Side-chain substitutions in a minibinder against a DUF177 domain-containing protein

The binding site on this DUF177 domain-containing protein, from a Verrucomicrobiota bacterium, posed a problem of mixed chemistry. Nonpolar side chains lay among carboxylates and loop backbone, so a binder had to cover greasy surface without stranding polar groups. The starting design was a 74-residue minibinder with three helices. All structures and effects on binding were computational predictions, not measurements.

Target sequence: MKIQVNQIPPEGAAFEGKEKKDILELNEPGIRPVDTLSYDLFAQLDNQSLLVRGSLSLTVELDCVSCLRPFLYPLVVRDFTVQAPVGPNDNVDLTEFMREDIVLALPAHPRCDWDESRVCPGPKIVKTEDVPAPPNAWAALDELNLRKNN

Starting design: NIYFIIKRIKRRFKKVVLKFRRYKRKKGGKVRKILRRIWYRLERELKKLEKNMPPEQREAIEKMLQEAEEIFFQ

Modelled complex:
Amino acid sequence: MKIQVNQIPPEGAAFEGKEKKDILELNEPGIRPVDTLSYDLFAQLDNQSLLVRGSLSLTVELDCVSCLRPFLYPLVVRDFTVQAPVGPNDNVDLTEFMREDIVLALPAHPRCDWDESRVCPGPKIVKTEDVPAPPNAWAALDELNLRKNN
Amino acid sequence: NIYFIIKRIKRRFKKVVLKFRRYKRKKGGKVRKILRRIWYRLERELKKLEKNMPPEQREAIEKMLQEAEEIFFQ
């Protein structure tokens, strides 16, 4: 999905629509988009950057981690936010940003009983190999909140 | 606001790591490739903020990112 900057008035513009699921490039075992990607966005120009905010939604077929059966999941990104420089042809392509936020919205442990109206026939206990100690990277990320003088 | 930007970056890094643990075993998977791309984008954003940080904090962040890359993207 591309936004032409010359179509954006000073007060900003709304962009609502659907994209083909194929632009996500997310068709692999255990993750199968089954419908179009819907978007409801608002775009504003700020100097030489485009600020985009809004929501994305997509129905995906996922494999349950417990019973291994496929199930449909309504994937929603409510806080889609992009600040990107305007490209050389006065457009901004949102496709990769949309793909990223959809991937980040995937459940880490998808279960077919996610909406509580369904009964999963598999085990209720998810066994992890270990409770891992936080990696050094996670500890360092927590420190990013500590510096007041930035 | 730099505080808000850092909070967003931190949240997204944590999400990447959690998803990466879930999907690290899928050979050649598109999710793993996208997670690596997100990681490098967040790293680039964080490096832009480093220009406004004391040198010792910048060094600590750069060492952190190198260590994380070795652990998660081998």
């Amino acid at each position: 999905m591309k936004i032409q900057v010359n179509q954006i008035p000073p007060e900003g513009a709304a962009f609502e629509g659907k994209e083909k699921k194929d632009i996500l490039e997310l068709n692999e075992p255990g993750i199968r988009p089954v419908d179009t990607l819907s978007y409801d966005l608002f775009a504003q120009l700020d100097n030489q950057s485009l600020l985009v905010r809004g929501s994305l939604s997509l129905t995906v077929e996922l494999d349950c981690v417990s019973c291994l059966r496929p199930f449909l999941y309504p994937l929603v990104v409510r806080d889609f936010t992009v600040q990107a420089p305007v490209g050389p042809n006065d457009n901004v392509d949102l496709t990769e940003f949309m793909r990223e936020d959809i991937v980040l919205a995937l459940p880490a442990h998808p279960r077919c009983d996610w909406d509580e109206s369904r009964v999963c026939p598999g085990p209720k206990i998810v066994k992890t190999e270990d409770v891992p100690a936080p990696p050094n990277a996670w500890a360092a990320l927590d420190e990013l909140n500590l510096r007041k003088n930035n | 606001n730099i505080y808000f930007i850092i909070k967003r970056i931190k949240r997204r890094f944590k999400k990447v790591v959690l998803k990466f643990r879930r999907y690290k075993r899928k050979k050649g998977g598109k999710v793993r490739k996208i997670l690596r791309r997100i990681w490098y984008r967040l790293e680039r954003e964080l490096k832009k903020l480093e220009k406004n940080m004391p040198p010792e904090q910048r060094e600590a962040i750069e060492k952190m990112l190198q260590e994380a890359e070795e652990i998660f993207f081998q």

Each candidate was made from the running best, initially the starting design, and compared with it. Substitutions always refer to the binder.

Introducing L35Q and P54Y gave a decline in predicted binding. In helix 2, binder Leu35 had packed against target Val103, which the polar glutamine only grazed. Binder Tyr54, in a loop, reached target Arg147, but binder Lys19 and Arg22 lost contacts elsewhere. A weakened hydrophobic patch may have outweighed the new contact, and the pair was discarded.

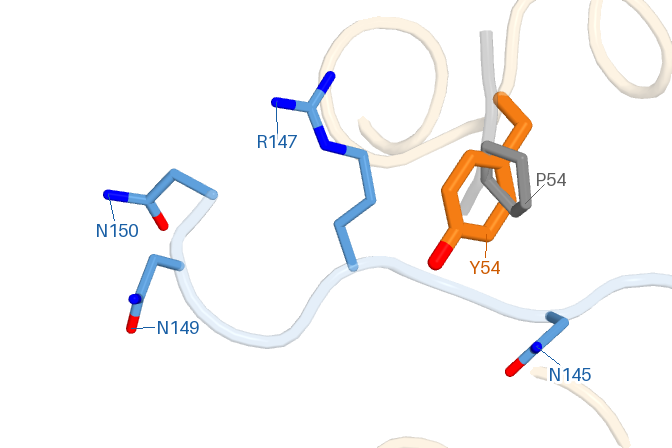
P54Y near target Asn145, Arg147, Asn149 and Asn150, with the old side chain gray, the new one orange and target residues blue. Dashes in these pictures mark polar contacts in a single prediction; the text goes by what most predictions agree on, which may be fewer bonds.

The I2T and V31P variant was compared with the running best, and its modelled binding was judged worse. Binder position 2 had no stable contact in either form. Binder Val31 had lightly touched a cluster including target Leu26, Ile31 and Val103. With proline, these contacts vanished, the pose shifted, and binder Lys30 lost its backbone hydrogen bond to target Glu28. Proline lacks an amide hydrogen and may have disturbed the start of helix 2.

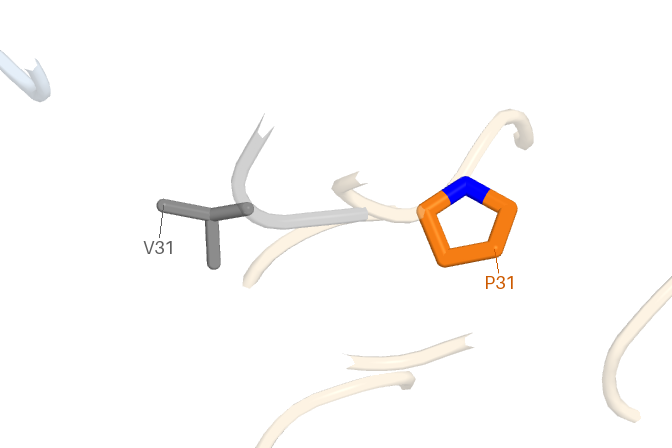
V31P, with the old binder laid onto the new pose and no target residue close enough to draw.

The model estimated that K14R and Q57F left binding about the same. Binder Arg14 traded a marginal contact with target Asp142 for packing on Pro134. In helix 3, binder Phe57 settled on target Leu144 while binder Ile61 left it, suggesting that contacts had merely been exchanged. Neither substitution was kept.

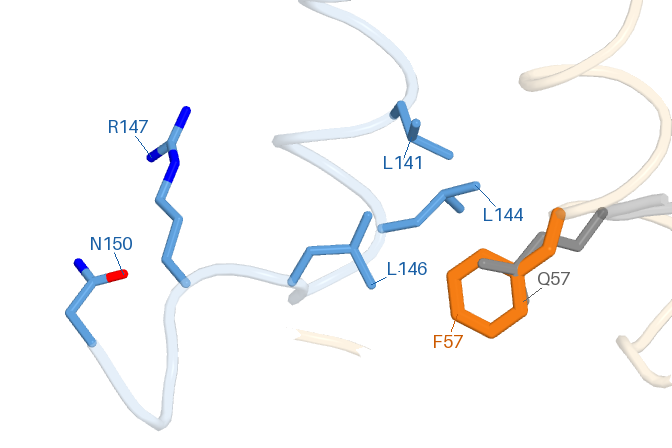
Q57F with target Leu141, Leu144, Leu146, Arg147 and Asn150.

Predicted binding of the L18R and I38M variant paralleled the running best. Binder position 18 remained peripheral, and Met38 covered target Glu100 and Leu104 as isoleucine had, a conservative nonpolar exchange. Hydrogen bonds formed with the target's Asn27 and Glu28, but a salt bridge to its Glu96 disappeared. The starting design stayed in place.

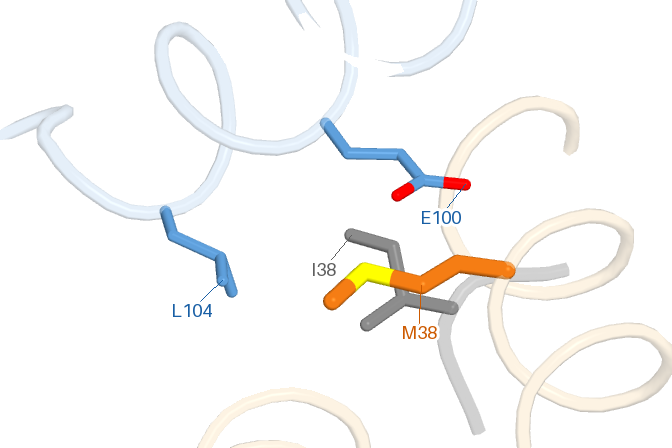
I38M with target Glu100 and Leu104.

Introducing I61L, E67I and A68V in helix 3 produced no clear shift in computed binding. Binder Leu61 preserved the packing on target Leu144. Binder Ile67 gained a contact with target Ala137, which binder Val68 also brushed. This extra nonpolar surface brought no evident net benefit and was not retained.

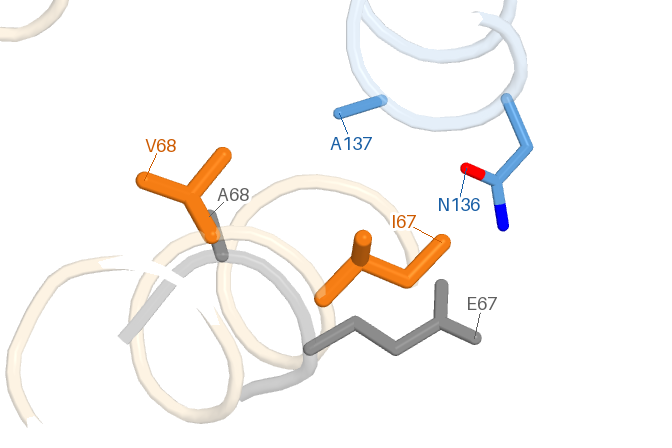
E67I and A68V with target Asn136 and Ala137.

Set against the running best, the K10N and R12P variant was predicted to bind worse. Binder Lys10 and Arg12 had formed salt bridges with target Asp142 and Asp101, respectively, and both bridges were lost. Binder Pro12 also scarcely reached target Leu104. Removing charges that complemented the acidic surface, and placing proline inside helix 1, were both plausible causes.

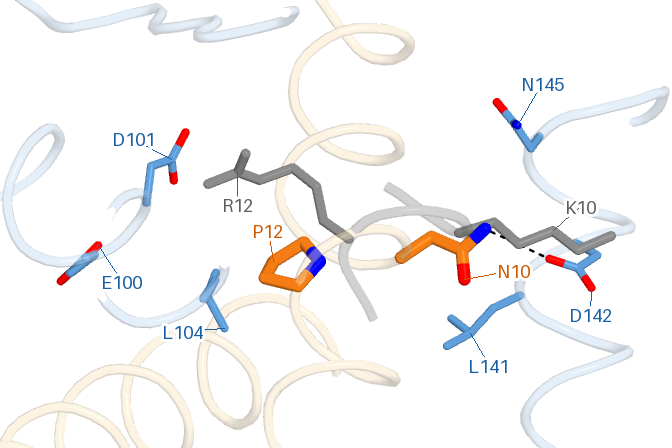
K10N and R12P with target Glu100, Asp101, Leu104, Leu141, Asp142 and Asn145.

By the model's estimate, R12I, V31F and F72W diminished binding. No reliable pose emerged, so the new contacts could not be read. Isoleucine could not reproduce binder Arg12's salt bridge to target Asp101, and a ring at binder position 31 might have crowded its surroundings. Binder Phe72 had rested on target Pro135, but the effect of enlarging it was unresolved.

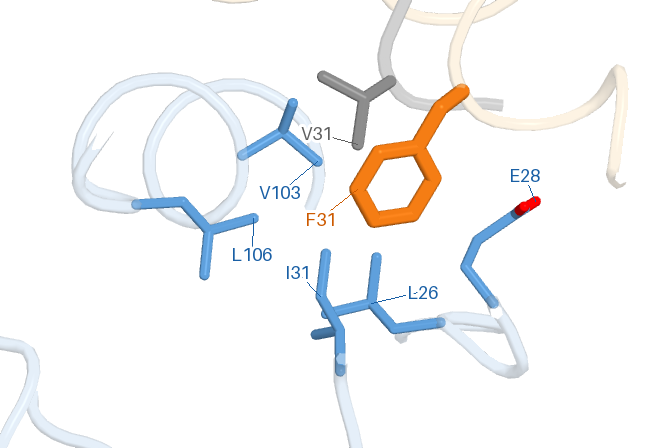
V31F with target Leu26, Glu28, Ile31, Val103 and Leu106.

The R21Y and R41Y variant fell far short of the running best in predicted binding, and its placement was uncertain. Binder Arg21 had lain against target Pro132, while binder Arg41 had paired with target Glu96 and Glu100. Neutral tyrosine could not supply those salt bridges, although either substitution might have contributed.

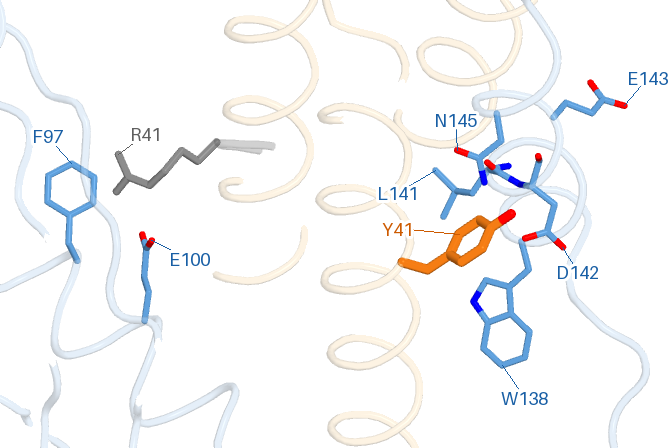
R41Y, laid onto the earlier design's pose, with target Phe97, Glu100, Trp138, Leu141, Asp142, Glu143 and Asn145.

Introducing R8Y and L35M lowered predicted binding. Binder Tyr8 kept a hydrogen bond to the backbone of target Thr81, and binder Met35 packed on both Val103 and Leu104 of the target. Apart from a hydrogen bond lost between binder Lys19 and target Leu106, the contacts offered little explanation.

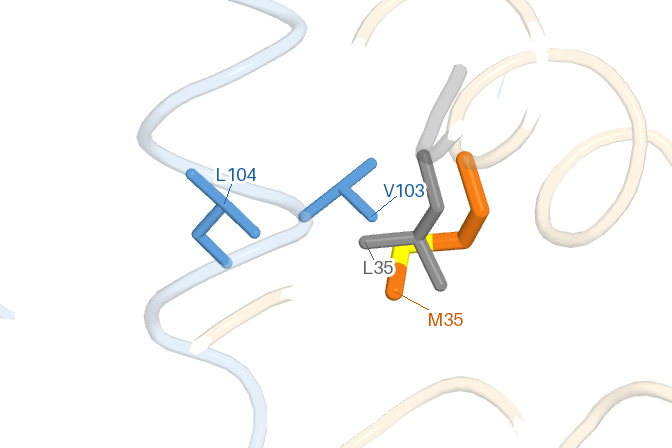
L35M with target Val103 and Leu104.

The V16R and I61W variant was judged far worse than the running best in modelled binding, and could not be docked with confidence. Binder Val16 had sat at the edge of target Leu104, and binder Ile61 against target Leu144. Both replacements were much larger, and one was charged. Since leucine had been tolerated at position 61, excess bulk was a possible cause.

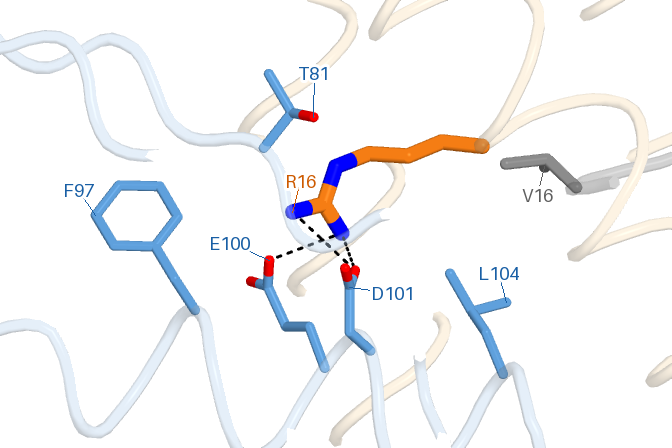
V16R with target Thr81, Phe97, Glu100, Asp101 and Leu104.

The model estimated that K7N and R22F boosted binding. Binder position 7 made no lasting contact before or after. Binder Arg22 had packed on target Ala108 and hydrogen-bonded to its backbone, whereas Phe22 spread across target Val65, Ala108 and Pro110. An aromatic ring plausibly suited this nonpolar patch better, although it was not tested alone. This candidate became the running best.

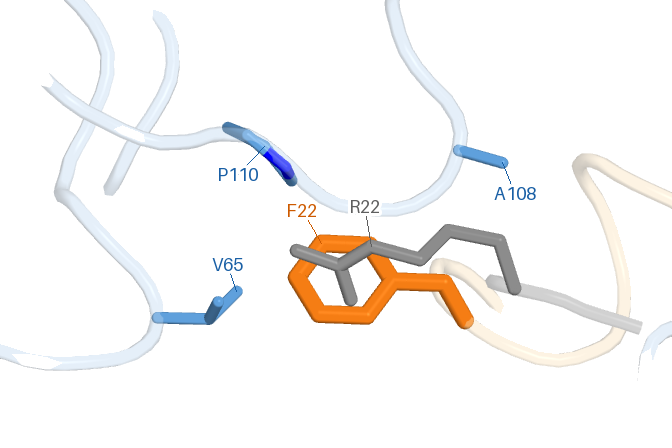
R22F with target Val65, Ala108 and Pro110.

In computed binding, the R21E and Y23L variant underperformed the running best. Binder Arg21 had been donating a hydrogen bond to the backbone of target Asp130 and packing on Pro132. Glutamate could not donate that bond and barely reached the proline. Binder Leu23 lost the tyrosine's packing on target Ile31 and Leu106 and its hydrogen bond to the Pro107 backbone. Both replacements appeared too short for these roles, and neither was kept.

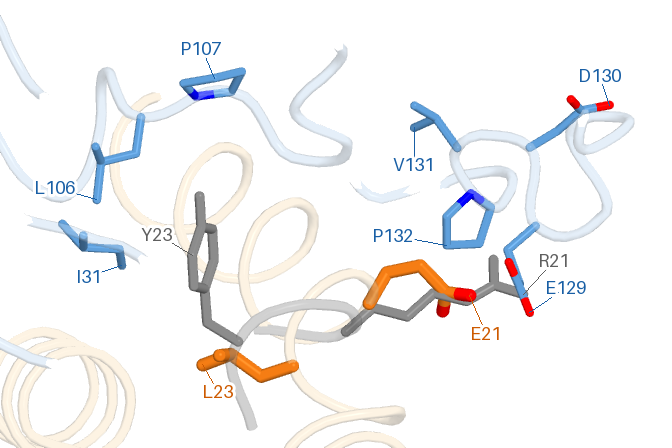
R21E and Y23L with target Ile31, Leu106, Pro107, Glu129, Asp130, Val131 and Pro132.

Introducing R12K, K19L and G28K improved predicted binding. Unlike proline or isoleucine, binder Lys12 preserved the charge facing target Asp101, and it kept the salt bridge. Binder Leu19 gave up a hydrogen bond but retained packing on target Leu104, Leu106 and Ala108, probably a better home for a nonpolar side chain. Binder Lys15 now bonded to the backbone of both leucines. In the loop, binder Lys28 packed on target Glu28 and hydrogen-bonded to the Pro29 backbone, where glycine had hardly made contact. The three were carried forward together, their separate effects unknown.

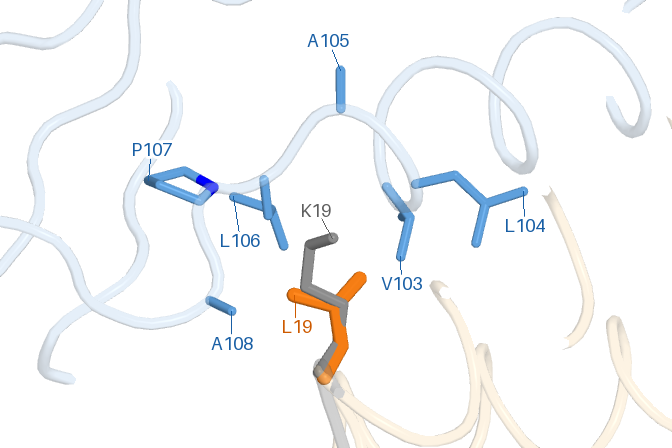
K19L with target Val103, Leu104, Ala105, Leu106, Pro107 and Ala108.

When the F13L, R21M and L35R variant was assessed, its predicted binding was far worse, with no dependable pose. The substitutions removed binder Phe13's ring from target Trp138, neutralized binder position 21 beside target Pro132, and put a charge where binder Leu35 had met target Val103. Any of these could have been costly.

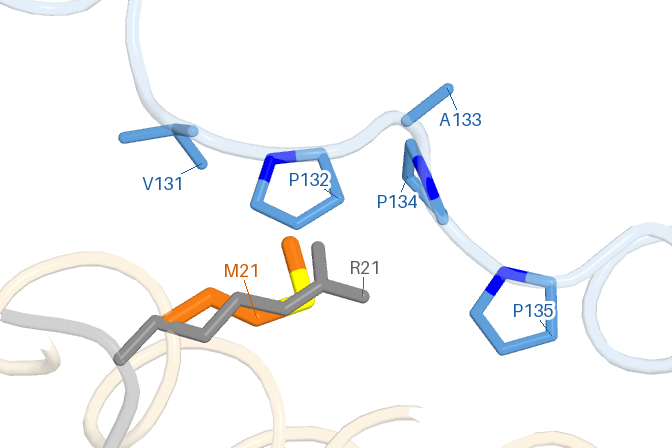
R21M with target Val131, Pro132, Ala133, Pro134 and Pro135.

According to the model, G29K and K30Q strengthened binding. Both binder positions, at the start of helix 2, kept their backbone hydrogen bonds to target Glu28. Binder Gln30 also kept the bond to the backbone of target Asn27 and added packing on that residue and Leu26. A closer fit to this loop, or the replacement of flexible glycine in a helix, might explain the gain. Both substitutions joined the running best.

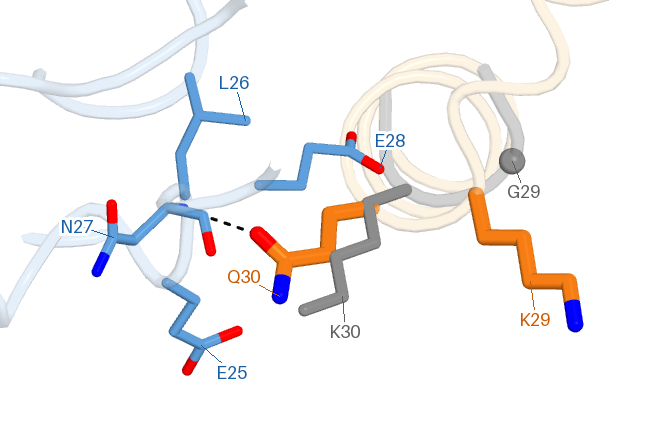
G29K and K30Q with target Glu25, Leu26, Asn27 and Glu28.

The Y3R, W39Y and Q57E variant outperformed the running best in predicted binding. Binder Gln57 had only skimmed target Leu144, whereas Glu57 formed a salt bridge with target Lys148. Binder Arg3 lost the tyrosine's packing on target Leu146 and sat near the like charge of Lys148, while binder position 39 stayed off the interface. The salt bridge may have helped, as may new contacts from binder Val16, Arg21 and Arg25. All three substitutions were retained.

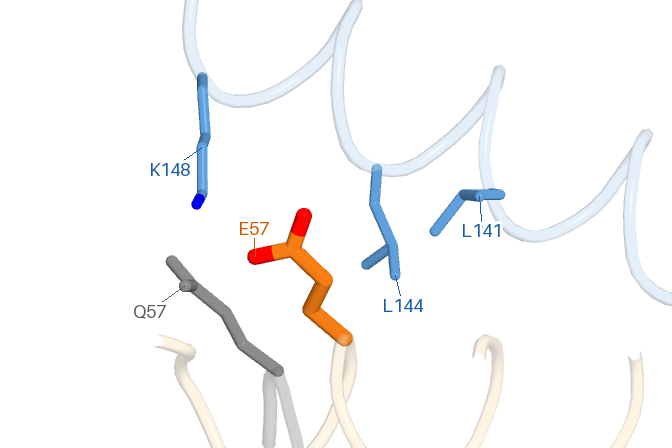
Q57E with target Leu141, Leu144 and Lys148.

Introducing K33R and E59K left expected binding essentially unchanged. Binder Arg33 came just within reach of target Glu25, and binder position 59 remained out of contact. Both positions appeared peripheral, and the pair was not adopted.

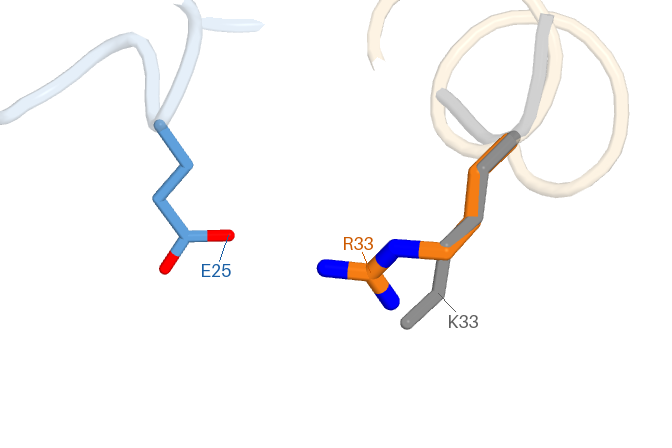
K33R with target Glu25.

The best design overall thus carried Y3R, K7N, R12K, K19L, R22F, G28K, G29K, K30Q, W39Y and Q57E. It had a confidently modelled interface and was predicted to bind far better than the starting design.

Final design: NIRFIINRIKRKFKKVVLLFRFYKRKKKKQVRKILRRIYYRLERELKKLEKNMPPEEREAIEKMLQEAEEIFFQ

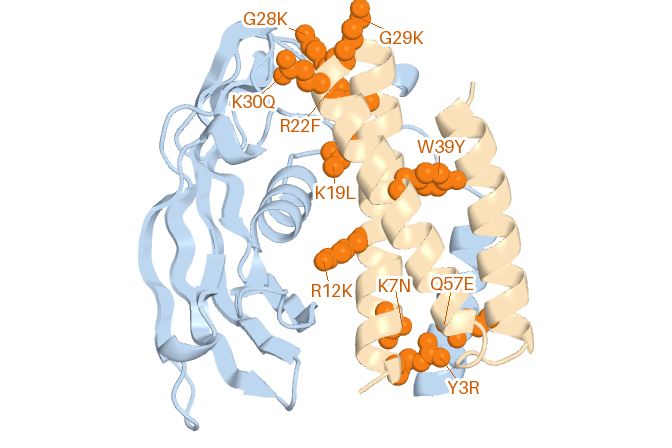
The final complex, with the target pale blue, the binder pale orange and side chains that differ from the start as orange spheres.

With the caveat that no substitution was tested alone, the predictions favored a nonpolar center on helices 1 and 2. Binder Leu19, Phe22 and Tyr23 covered target Ile31, Val65, Leu104, Leu106, Ala108 and Pro110, while binder Leu35 met target Val103 and binder Phe13 met target Trp138. Around this center, they favored positive binder residues at positions 12 and 41, facing target Asp101 and Glu100, and arginine at position 21 beside target Pro132. Binder Lys28, Lys29 and Gln30 supplied hydrogen bonds to the target's Asn27–Pro29 loop, and binder Glu57 complemented target Lys148. The predictions disfavored candidates that replaced binder Arg21 or Leu35, removed the charge at binder position 10, 12 or 41, put proline into the interface helices, or placed bulky side chains at binder position 16, 31 or 61.